The target is alpha-acetolactate decarboxylase from Curtobacterium.

Target sequence: MTTLATWAQQVVDDPRHRRPAVHVPVAVADLGRHGTLGLGALAGTGTGTADGLVVFDRRCFRMLPDGAAAVADTADPVAFAVVSTFSPDLVVTVASVASVADLEARIAAVLPPRDFAVAVSVDGVFDEVRTEDGTTGTTVHRAVTGRLVGFRTPGPSGVRADLHLGFLDATRTRAGALAGFAGFSGRIELGFSTAPHLAVRALGAGFDDDRDVTRCDPE

Starting minibinder sequence: MSDEEEYDERFPKFLKEFLEKNNKKGKPREFTYEELIEILNSEEFKKAFKEFEEEFFKEIEKRQ

The two are predicted to dock like this:
Amino acid sequence: MTTLATWAQQVVDDPRHRRPAVHVPVAVADLGRHGTLGLGALAGTGTGTADGLVVFDRRCFRMLPDGAAAVADTADPVAFAVVSTFSPDLVVTVASVASVADLEARIAAVLPPRDFAVAVSVDGVFDEVRTEDGTTGTTVHRAVTGRLVGFRTPGPSGVRADLHLGFLDATRTRAGALAGFAGFSGRIELGFSTAPHLAVRALGAGFDDDRDVTRCDPE
Amino acid sequence: MSDEEEYDERFPKFLKEFLEKNNKKGKPREFTYEELIEILNSEEFKKAFKEFEEEFFKEIEKRQ
């Protein structure tokens, strides 16, 4: 959650992704109007842990404890999300992708050496997927069919790119923030005609400096 | 719009168009990994990419 929230802020601040960001309260229902694929988190309801979200095919899936998934309620408030209108520009069939590092190397090899954001969907069969949630830590999913969704964004030096991925299984009953995988074969789908469309960040509950206007502004 | 933002808008279109021309299987922009690596290492792609960048940077220079 914290790592994903930090990444969402980097996307908002990156001038190469400065499409209009929505900085107002947003419900799950509104995300489907802004994109078809992405990652995010629900707003917490107080001191509780907020669920992560995988957005795929205009539907939002909560990352529940023990690697479970459920469709999010359409009225649930979103803390943040990064979404794209995903229509793959390039589909690559691969075998025996060993790890996240190998996946990154494969993507880097088929994209020119330029730093731009890419929407990513990895769909097929995994020997193992490890996911994290805010409650139980790491869950291991073995011999699963499903997909990783998210984004590849430029790294600090342009030498390393960052992959930010969530997992959603084929039956839509398992999900989580990607911690790692092993043994993937299937399709890598890449969308790069449009930068990530929307970075949604709910205004934080709490302090608002505008209420302290006792300072004298010269006019 | 910055030069980098404009490049990021135009380069994906160039790549997409090039790959569509070079797909002989009737499924546009779908390749095995090995097929795609071969295409991107080809002299045809290198020439097309060089021409794309030369044209882009000429346009940027004109704007000063």
């Amino acid at each position: 959650m914290t790592t994903l929230a930090t990444w969402a802020q980097q996307v908002v601040d990156d001038p190469r992704h400065r499409r209009p960001a929505v900085h107002v309260p947003v419900a799950v229902a509104d995300l489907g109007r802004h994109g078809t694929l992405g990652l995010g988190a629900l707003a917490g309801t107080g001191t509780g842990t907020a669920d992560g979200l995988v957005v795929f095919d205009r539907r939002c899936f909560r990352m529940l404890p023990d690697g479970a998934a459920a469709v999010a309620d359409t009225a649930d408030p979103v803390a943040f999300a990064v979404v794209s209108t995903f229509s793959p520009d390039l589909v690559v069939t691969v075998a025996s992708v060993a790890s996240v590092a190998d996946l990154e190397a494969r993507i880097a090899a088929v994209l020119p050496p330029r730093d731009f954001a890419v929407a990513v969907s990895v769909d097929g069969v995994f020997d193992e997927v490890r996911t994290e949630d805010g409650t139980t830590g790491t869950t291991v999913h073995r011999a699963v069919t499903g997909r990783l969704v998210g984004f590849r964004t430029p790294g600090p030096s342009g030498v390393r790119a960052d992959l930010h991925l969530g997992f959603l299984d084929a039956t839509r009953t398992r999900a989580g923030a990607l911690a790692g995988f092993a043994g993937f074969s299937g399709r890598i789908e890449l969308g790069f005609s449009t930068a990530p469309h929307l970075a949604v960040r709910a205004l934080g509950a709490g302090f608002d400096d505008d209420r302290d206007v006792t300072r004298c502004d010269p006019e | 719009m910055s030069d980098e933002e404009e490049y990021d808008e135009r380069f994906p279109k160039f790549l997409k168009e090039f790959l569509e021309k070079n797909n002989k299987k009737g499924k546009p922009r779908e390749f095995t990994y090995e097929e795609l690596i071969e295409i991107l290492n080809s002299e045809e792609f290198k020439k097309a990419f060089k021409e794309f960048e030369e044209e882009f940077f000429k346009e940027i220079e004109k704007r000063q």

Every structure and outcome here is a computed view of the interface, not a laboratory measurement.

The first variant, Glu30Val/Tyr33Leu, is predicted to suffer a large loss in engagement of the target. In the starting binder, loop residue Glu30 forms a salt bridge with target Arg187, while Tyr33 on helix 2 lies against target Val92, Val94, Arg106, Ala109 and Val110. The variant cannot be placed reliably, so the missing charge, the missing ring or both could be responsible. The starting design remains the incumbent.

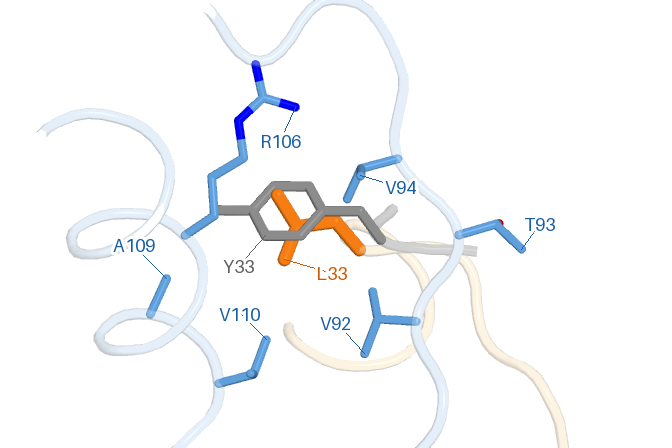
Tyr33Leu, with the old side chain in gray, the new one in orange and target residues, including Val92, Arg106 and Val110, in blue. In every panel, a dashed line is a polar contact in that particular model; the text follows the consensus of the predictions, so the two can differ.

Tyr7Ser/Glu30Trp greatly weakens predicted binding. Tyr7, on the binder's first helix, normally rests against target Arg114, and serine is probably too short to do the same. Tryptophan puts a bulky ring where Glu30 offers a charge to target Arg187. Again no dependable binding mode emerges, and the blame cannot be divided.

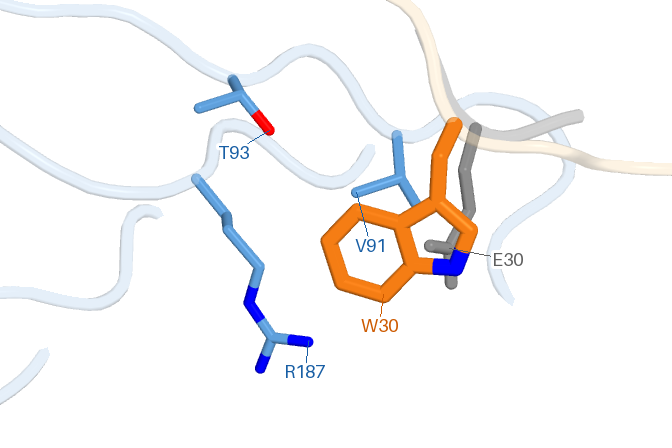
Glu30Trp beside target Val91, Thr93 and Arg187.

The Pro12Tyr/Glu30Met variant's modelled affinity probably sinks below the incumbent's. On helix 1, Tyr12 keeps proline's contact with target Phe192 and adds Leu111 and Phe116, though binder Phe11 loses that same Phe116. Met30 lies along target Val91 and Thr93 but cannot form the salt bridge. The added hydrophobic contact apparently fails to repay these losses.

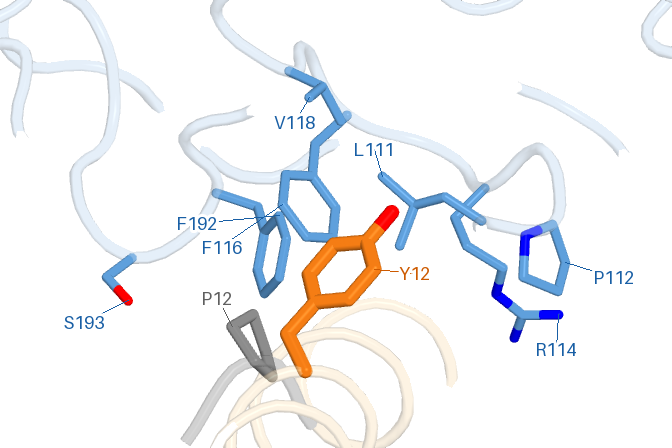
Pro12Tyr among target Leu111, Phe116 and Phe192.

Seemingly, the Asp8Asn/Tyr33Phe variant's predicted affinity is about the same as the incumbent's. Asn8, on helix 1, trades contact with target Phe116 for hydrogen bonds to the backbone of target Arg16 and Asp115. Phe33 occupies much of tyrosine's patch and reaches target Ile188, but loses Ala109 and the backbone bond to Thr93. The hydroxyl may be dispensable, unless the edits offset each other. The pair is not adopted.

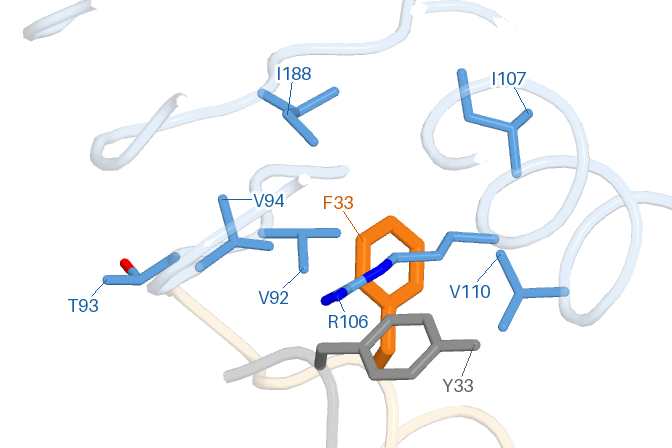
Tyr33Phe with target Val92, Val94, Arg106, Val110 and Ile188.

For Pro12Asp/Glu30Ile, the prediction is weakened binding. Asp12 stays against target Phe192 and gains a salt bridge to Arg114, but binder Tyr7 loses that arginine and binder Phe11 leaves target Phe116. Ile30 retains target Val91 without the bridge to Arg187. One ion pair does not seem to substitute for the other, perhaps because the new one disturbs nearby packing.

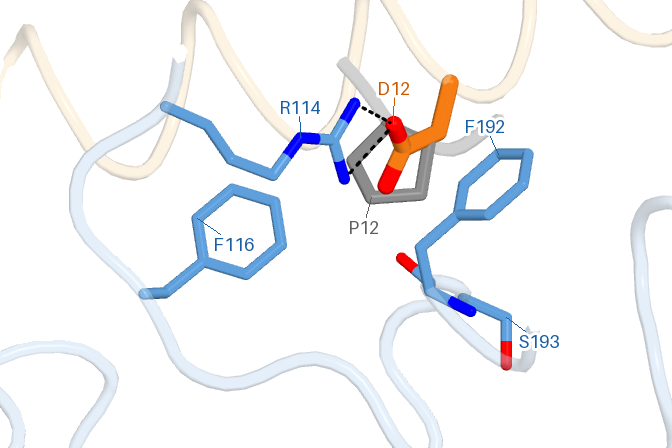
Pro12Asp near target Arg114, Phe116 and Phe192.

The computed outcome of Leu15Ile/Leu40Arg is a loss of engagement. On helix 1, Leu15 touches target Pro112 and Phe192, whereas the beta-branched isoleucine keeps only Phe192. On helix 2, Arg40 gives up leucine's contact with target Val110 and merely grazes Ala109 and Pro112. A charged group is plausibly a poor match for this nonpolar surface, though both edits remove packing.

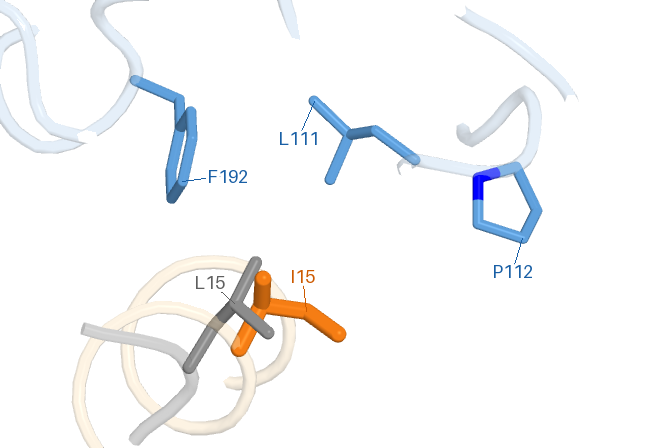
Leu15Ile alongside target Leu111, Pro112 and Phe192.

Phe11Tyr/Arg29Phe leaves predicted binding essentially unchanged. Tyr11, on helix 1, keeps target Phe116 but lets go of Pro112. In the binder's loop, Phe29 loses arginine's packing against target Asp89, yet its main chain hydrogen-bonds to those of Asp89 and Val91. Such pairing needs no particular side chain, which may explain the tolerance. The incumbent stands.

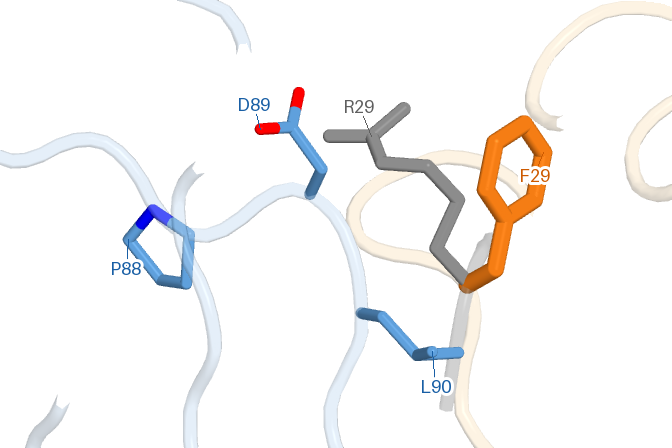
Arg29Phe next to target Pro88, Asp89 and Leu90.

With Tyr7Leu/Leu40His, expected affinity probably falls below the incumbent's. Leu7 still meets target Arg114, and His40 keeps target Val110, hydrogen-bonds to its backbone and reaches Pro112. These contacts do not explain the decline. Losing an aromatic face against arginine, or partly burying a polar imidazole, might carry a cost.

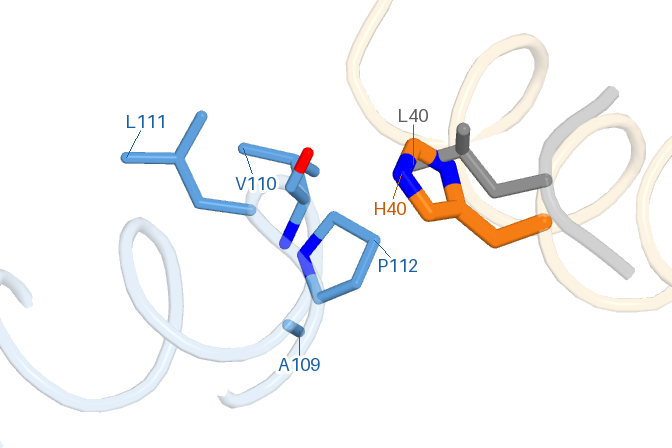
Leu40His with target Ala109, Val110 and Pro112.

The Lys16Arg/Tyr33Ala variant's computed affinity appears far lower than the incumbent's. Arginine preserves the charge with which Lys16, on helix 1, pairs with target Asp89, whereas alanine strips away the ring lying across target Val92, Val94 and Val110. The truncation is the likelier culprit, but the edits come together and there is no trustworthy pose to inspect.

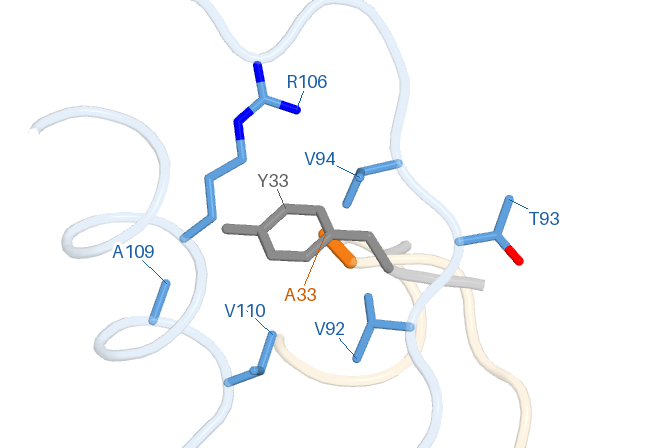
Tyr33Ala facing target Val92, Val94, Arg106 and Val110.

For Asp8Asn/Pro12Ala, the prediction is improved binding. Asn8 keeps target Phe116, while Ala12 holds target Phe192 and adds Asp89 and Ser193. Their neighbors rearrange: binder Phe11 moves from target Phe116 to Phe192, binder Leu15 moves from Phe192 to target Leu90, and binder Lys16 loses its salt bridge. Alanine restores the backbone NH that proline lacks, which may let helix 1 sit more comfortably, although neither edit is tested alone. Both are carried forward in the new incumbent.

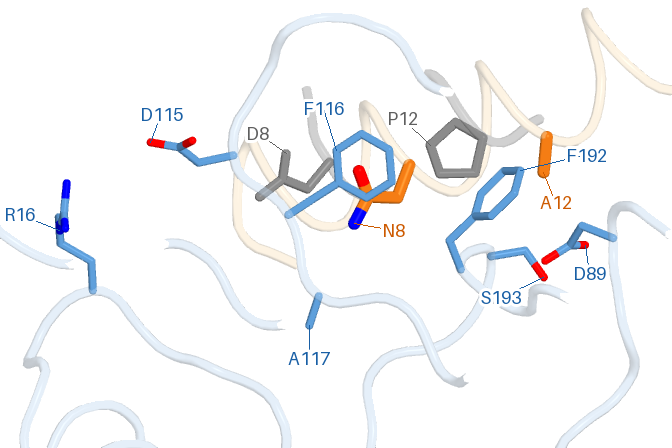
Asp8Asn/Pro12Ala with target Asp89, Phe116, Phe192 and Ser193.

The modelled outcome of Glu4Gln/Glu53Ile is a large loss of engagement. Gln4, early in helix 1, gains contact with target Phe116. On helix 3, Glu53 only brushes target Arg114, and isoleucine finds no lasting partner. So small a change in contacts hardly accounts for the drop, though removing a negative charge near that arginine could matter.

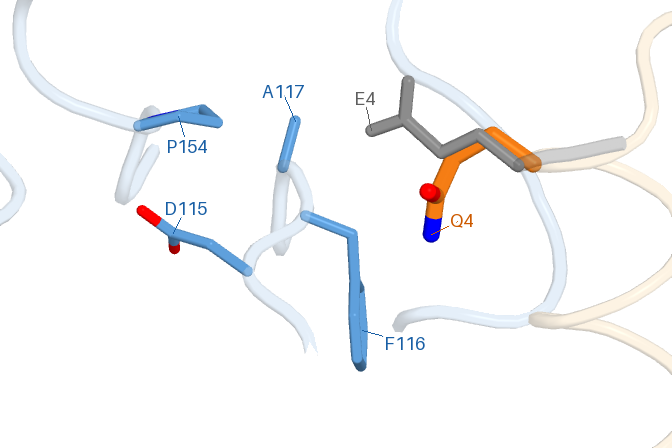
Glu4Gln near target Asp115, Phe116 and Pro154.

Ser2Lys/Tyr7Thr is predicted to weaken binding. Near the binder's N terminus, Lys2 loses serine's faint contact with target Arg16, and Thr7 scarcely reaches target Arg114. The whole pose shifts, separating binder Phe11 from target Phe192 and binder Leu15 from target Leu90. The tyrosine may help hold helix 1 in register, although the added charge could also contribute.

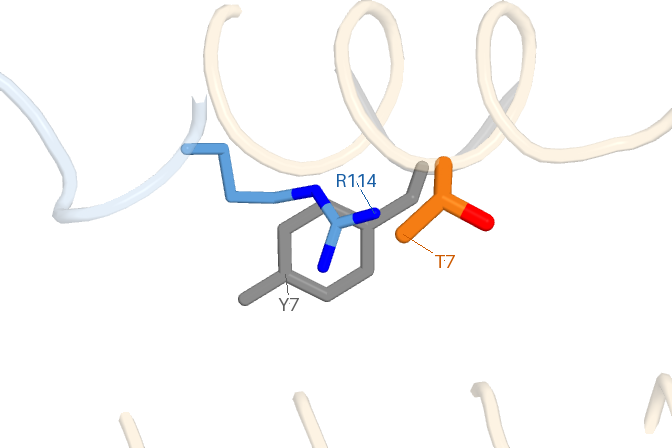
Tyr7Thr beside target Arg114, with the old binder superimposed on the new pose.

The Thr32Asn/Leu40Ile variant's predicted affinity probably stays level with the incumbent's. Binder loop position 32 remains at the fringe of the interface near target Thr93. Ile40 preserves leucine's contact with target Val110, although binder Tyr33 loses its own. Another aliphatic side chain thus seems acceptable at position 40, but neither edit is kept.

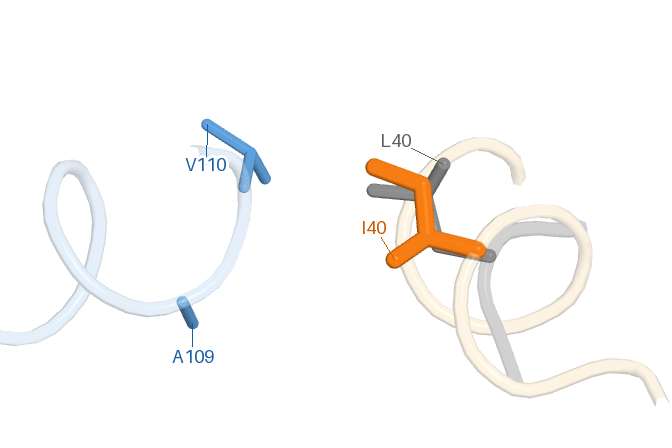
Leu40Ile against target Ala109 and Val110.

Seemingly, Glu9Arg/Leu15Ala has about the same computed affinity as the incumbent. Arg9, on helix 1, settles against target Ser193, which glutamate only skims, while Ala15 no longer reaches target Leu90. Either the gain balances the loss or neither contact matters much. The incumbent is retained.

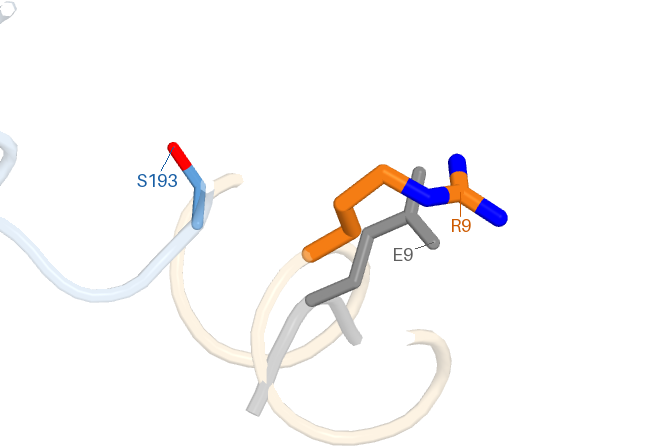
Glu9Arg next to target Ser193.

For Met1Leu/Glu4Gln, predicted binding improves on the incumbent. Leu1 has no persistent partner, where methionine lightly touches target Arg18, and Gln4 again lies against target Phe116. A neutral amide may suit that aromatic surface better than a carboxylate, though Leu1 could contribute indirectly. Since Glu4Gln is shared with the much poorer Glu4Gln/Glu53Ile variant, Glu53Ile now looks the likely cause of that drop. Met1Leu/Glu4Gln joins the incumbent.

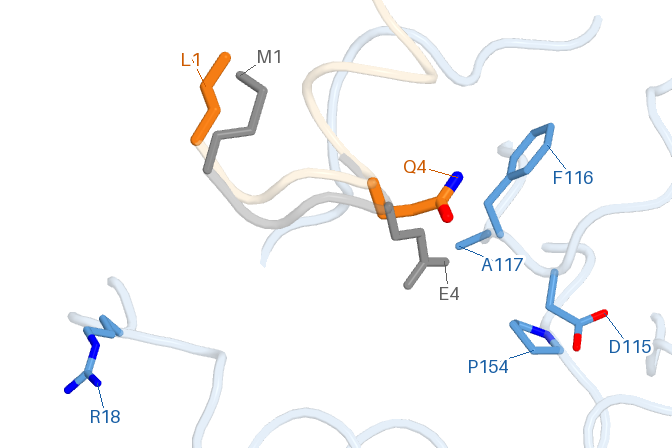
Met1Leu/Glu4Gln with target Arg18, Asp115 and Phe116.

The expected outcome of Glu30Thr/Thr32Glu is no real change in engagement. Thr30 gives up the bridge to target Arg187 but contacts Val91 and Val92, and Glu32 stays marginal beside target Thr93. Binder Tyr33 gains a hydrogen bond to the backbone of target Arg106. The bridge therefore seems replaceable here, perhaps because threonine suits an extended chain and Glu32 preserves the loop's net charge. The edits are not taken up.

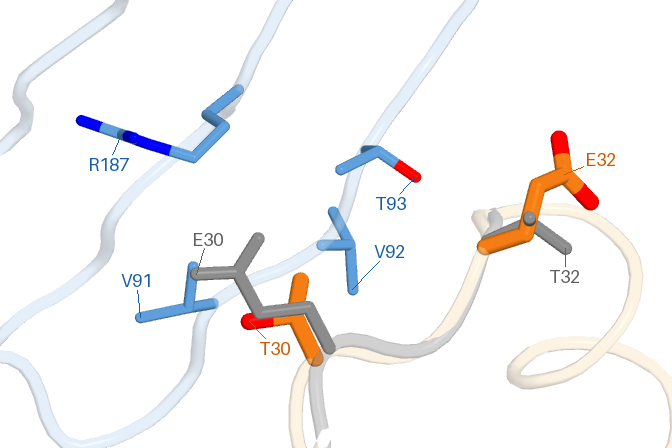
Glu30Thr/Thr32Glu along target Val91, Val92, Thr93 and Arg187.

Tyr7Phe/Lys21Glu weakens modelled binding. In the incumbent, Tyr7 rests on target Pro112 and Arg114, but phenylalanine holds neither consistently. Position 21, on helix 1, has no stable target contact with either side chain. This points toward a role for the tyrosine hydroxyl, although the charge reversal could act through the binder's own fold.

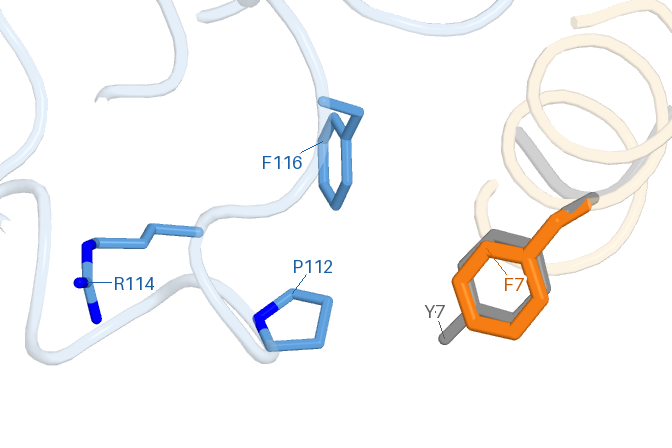
Tyr7Phe near target Pro112, Arg114 and Phe116.

The Arg29Thr/Glu30Lys variant's predicted affinity probably drops below the incumbent's. Thr29 gains a main-chain hydrogen bond to target Val91, where the incumbent's arginine has no regular partner. Lys30 still touches Val91 but replaces the salt bridge with a like charge near target Arg187, so repulsion is a reasonable inference. Binder Glu5 also loses target Ala195.

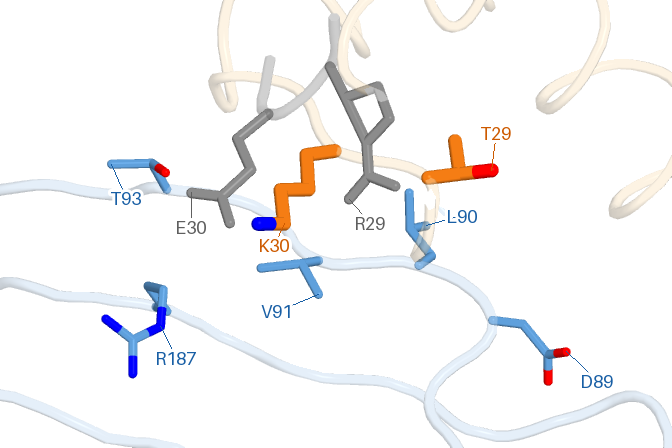
Arg29Thr/Glu30Lys with target Asp89, Val91 and Arg187.

The best design overall carries Met1Leu/Glu4Gln/Asp8Asn/Pro12Ala. It is predicted to bind far better than the starting design, with a confidently modelled interface.

Final sequence: LSDQEEYNERFAKFLKEFLEKNNKKGKPREFTYEELIEILNSEEFKKAFKEFEEEFFKEIEKRQ

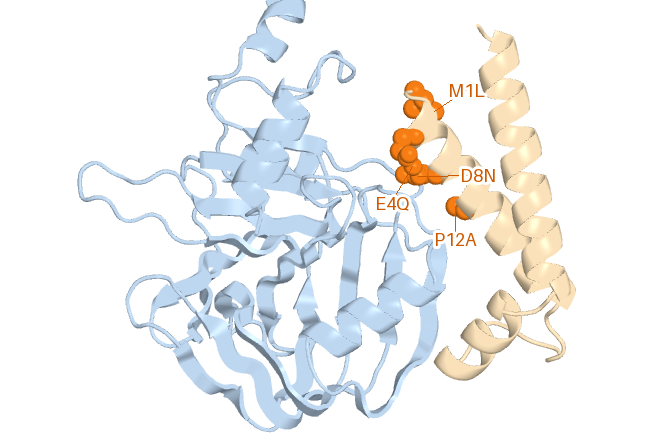
The final complex, with the target in pale blue, the binder in pale orange and the side chains changed by Met1Leu/Glu4Gln/Asp8Asn/Pro12Ala as orange spheres.

The predictions favor a binder that pairs its backbone with the target strand at Thr93 and covers the adjoining hydrophobic surface, from Leu90, Val92 and Val94 across to Ala109 and Val110. Binder Phe31 and Tyr33 supply the pairing, and Tyr33, Leu36, Ile37 and Leu40 the cover. Position 33 appears to need an aromatic ring, and position 40 an aliphatic side chain such as leucine or isoleucine. At position 30, glutamate suits target Arg187, with threonine tolerated alongside Glu32.

On helix 1, the favored combination has neutral amides at positions 4 and 8 against target Phe116, alanine at 12 and phenylalanine at 11 against target Phe192, and tyrosine at 7 against target Pro112 and Arg114. Helix 3 shares that last patch through binder Phe49, Phe57 and Glu53, whose salt bridge to Arg114 looks worth preserving. Binder positions 9, 29 and 32 seem more forgiving.

The predictions disfavor removing the ring at binder position 33, replacing Tyr7 or Glu53, putting histidine or arginine at 40, and putting a hydrophobic or positive side chain at 30. Because every variant carries a pair of edits, each of these single-position preferences remains an inference.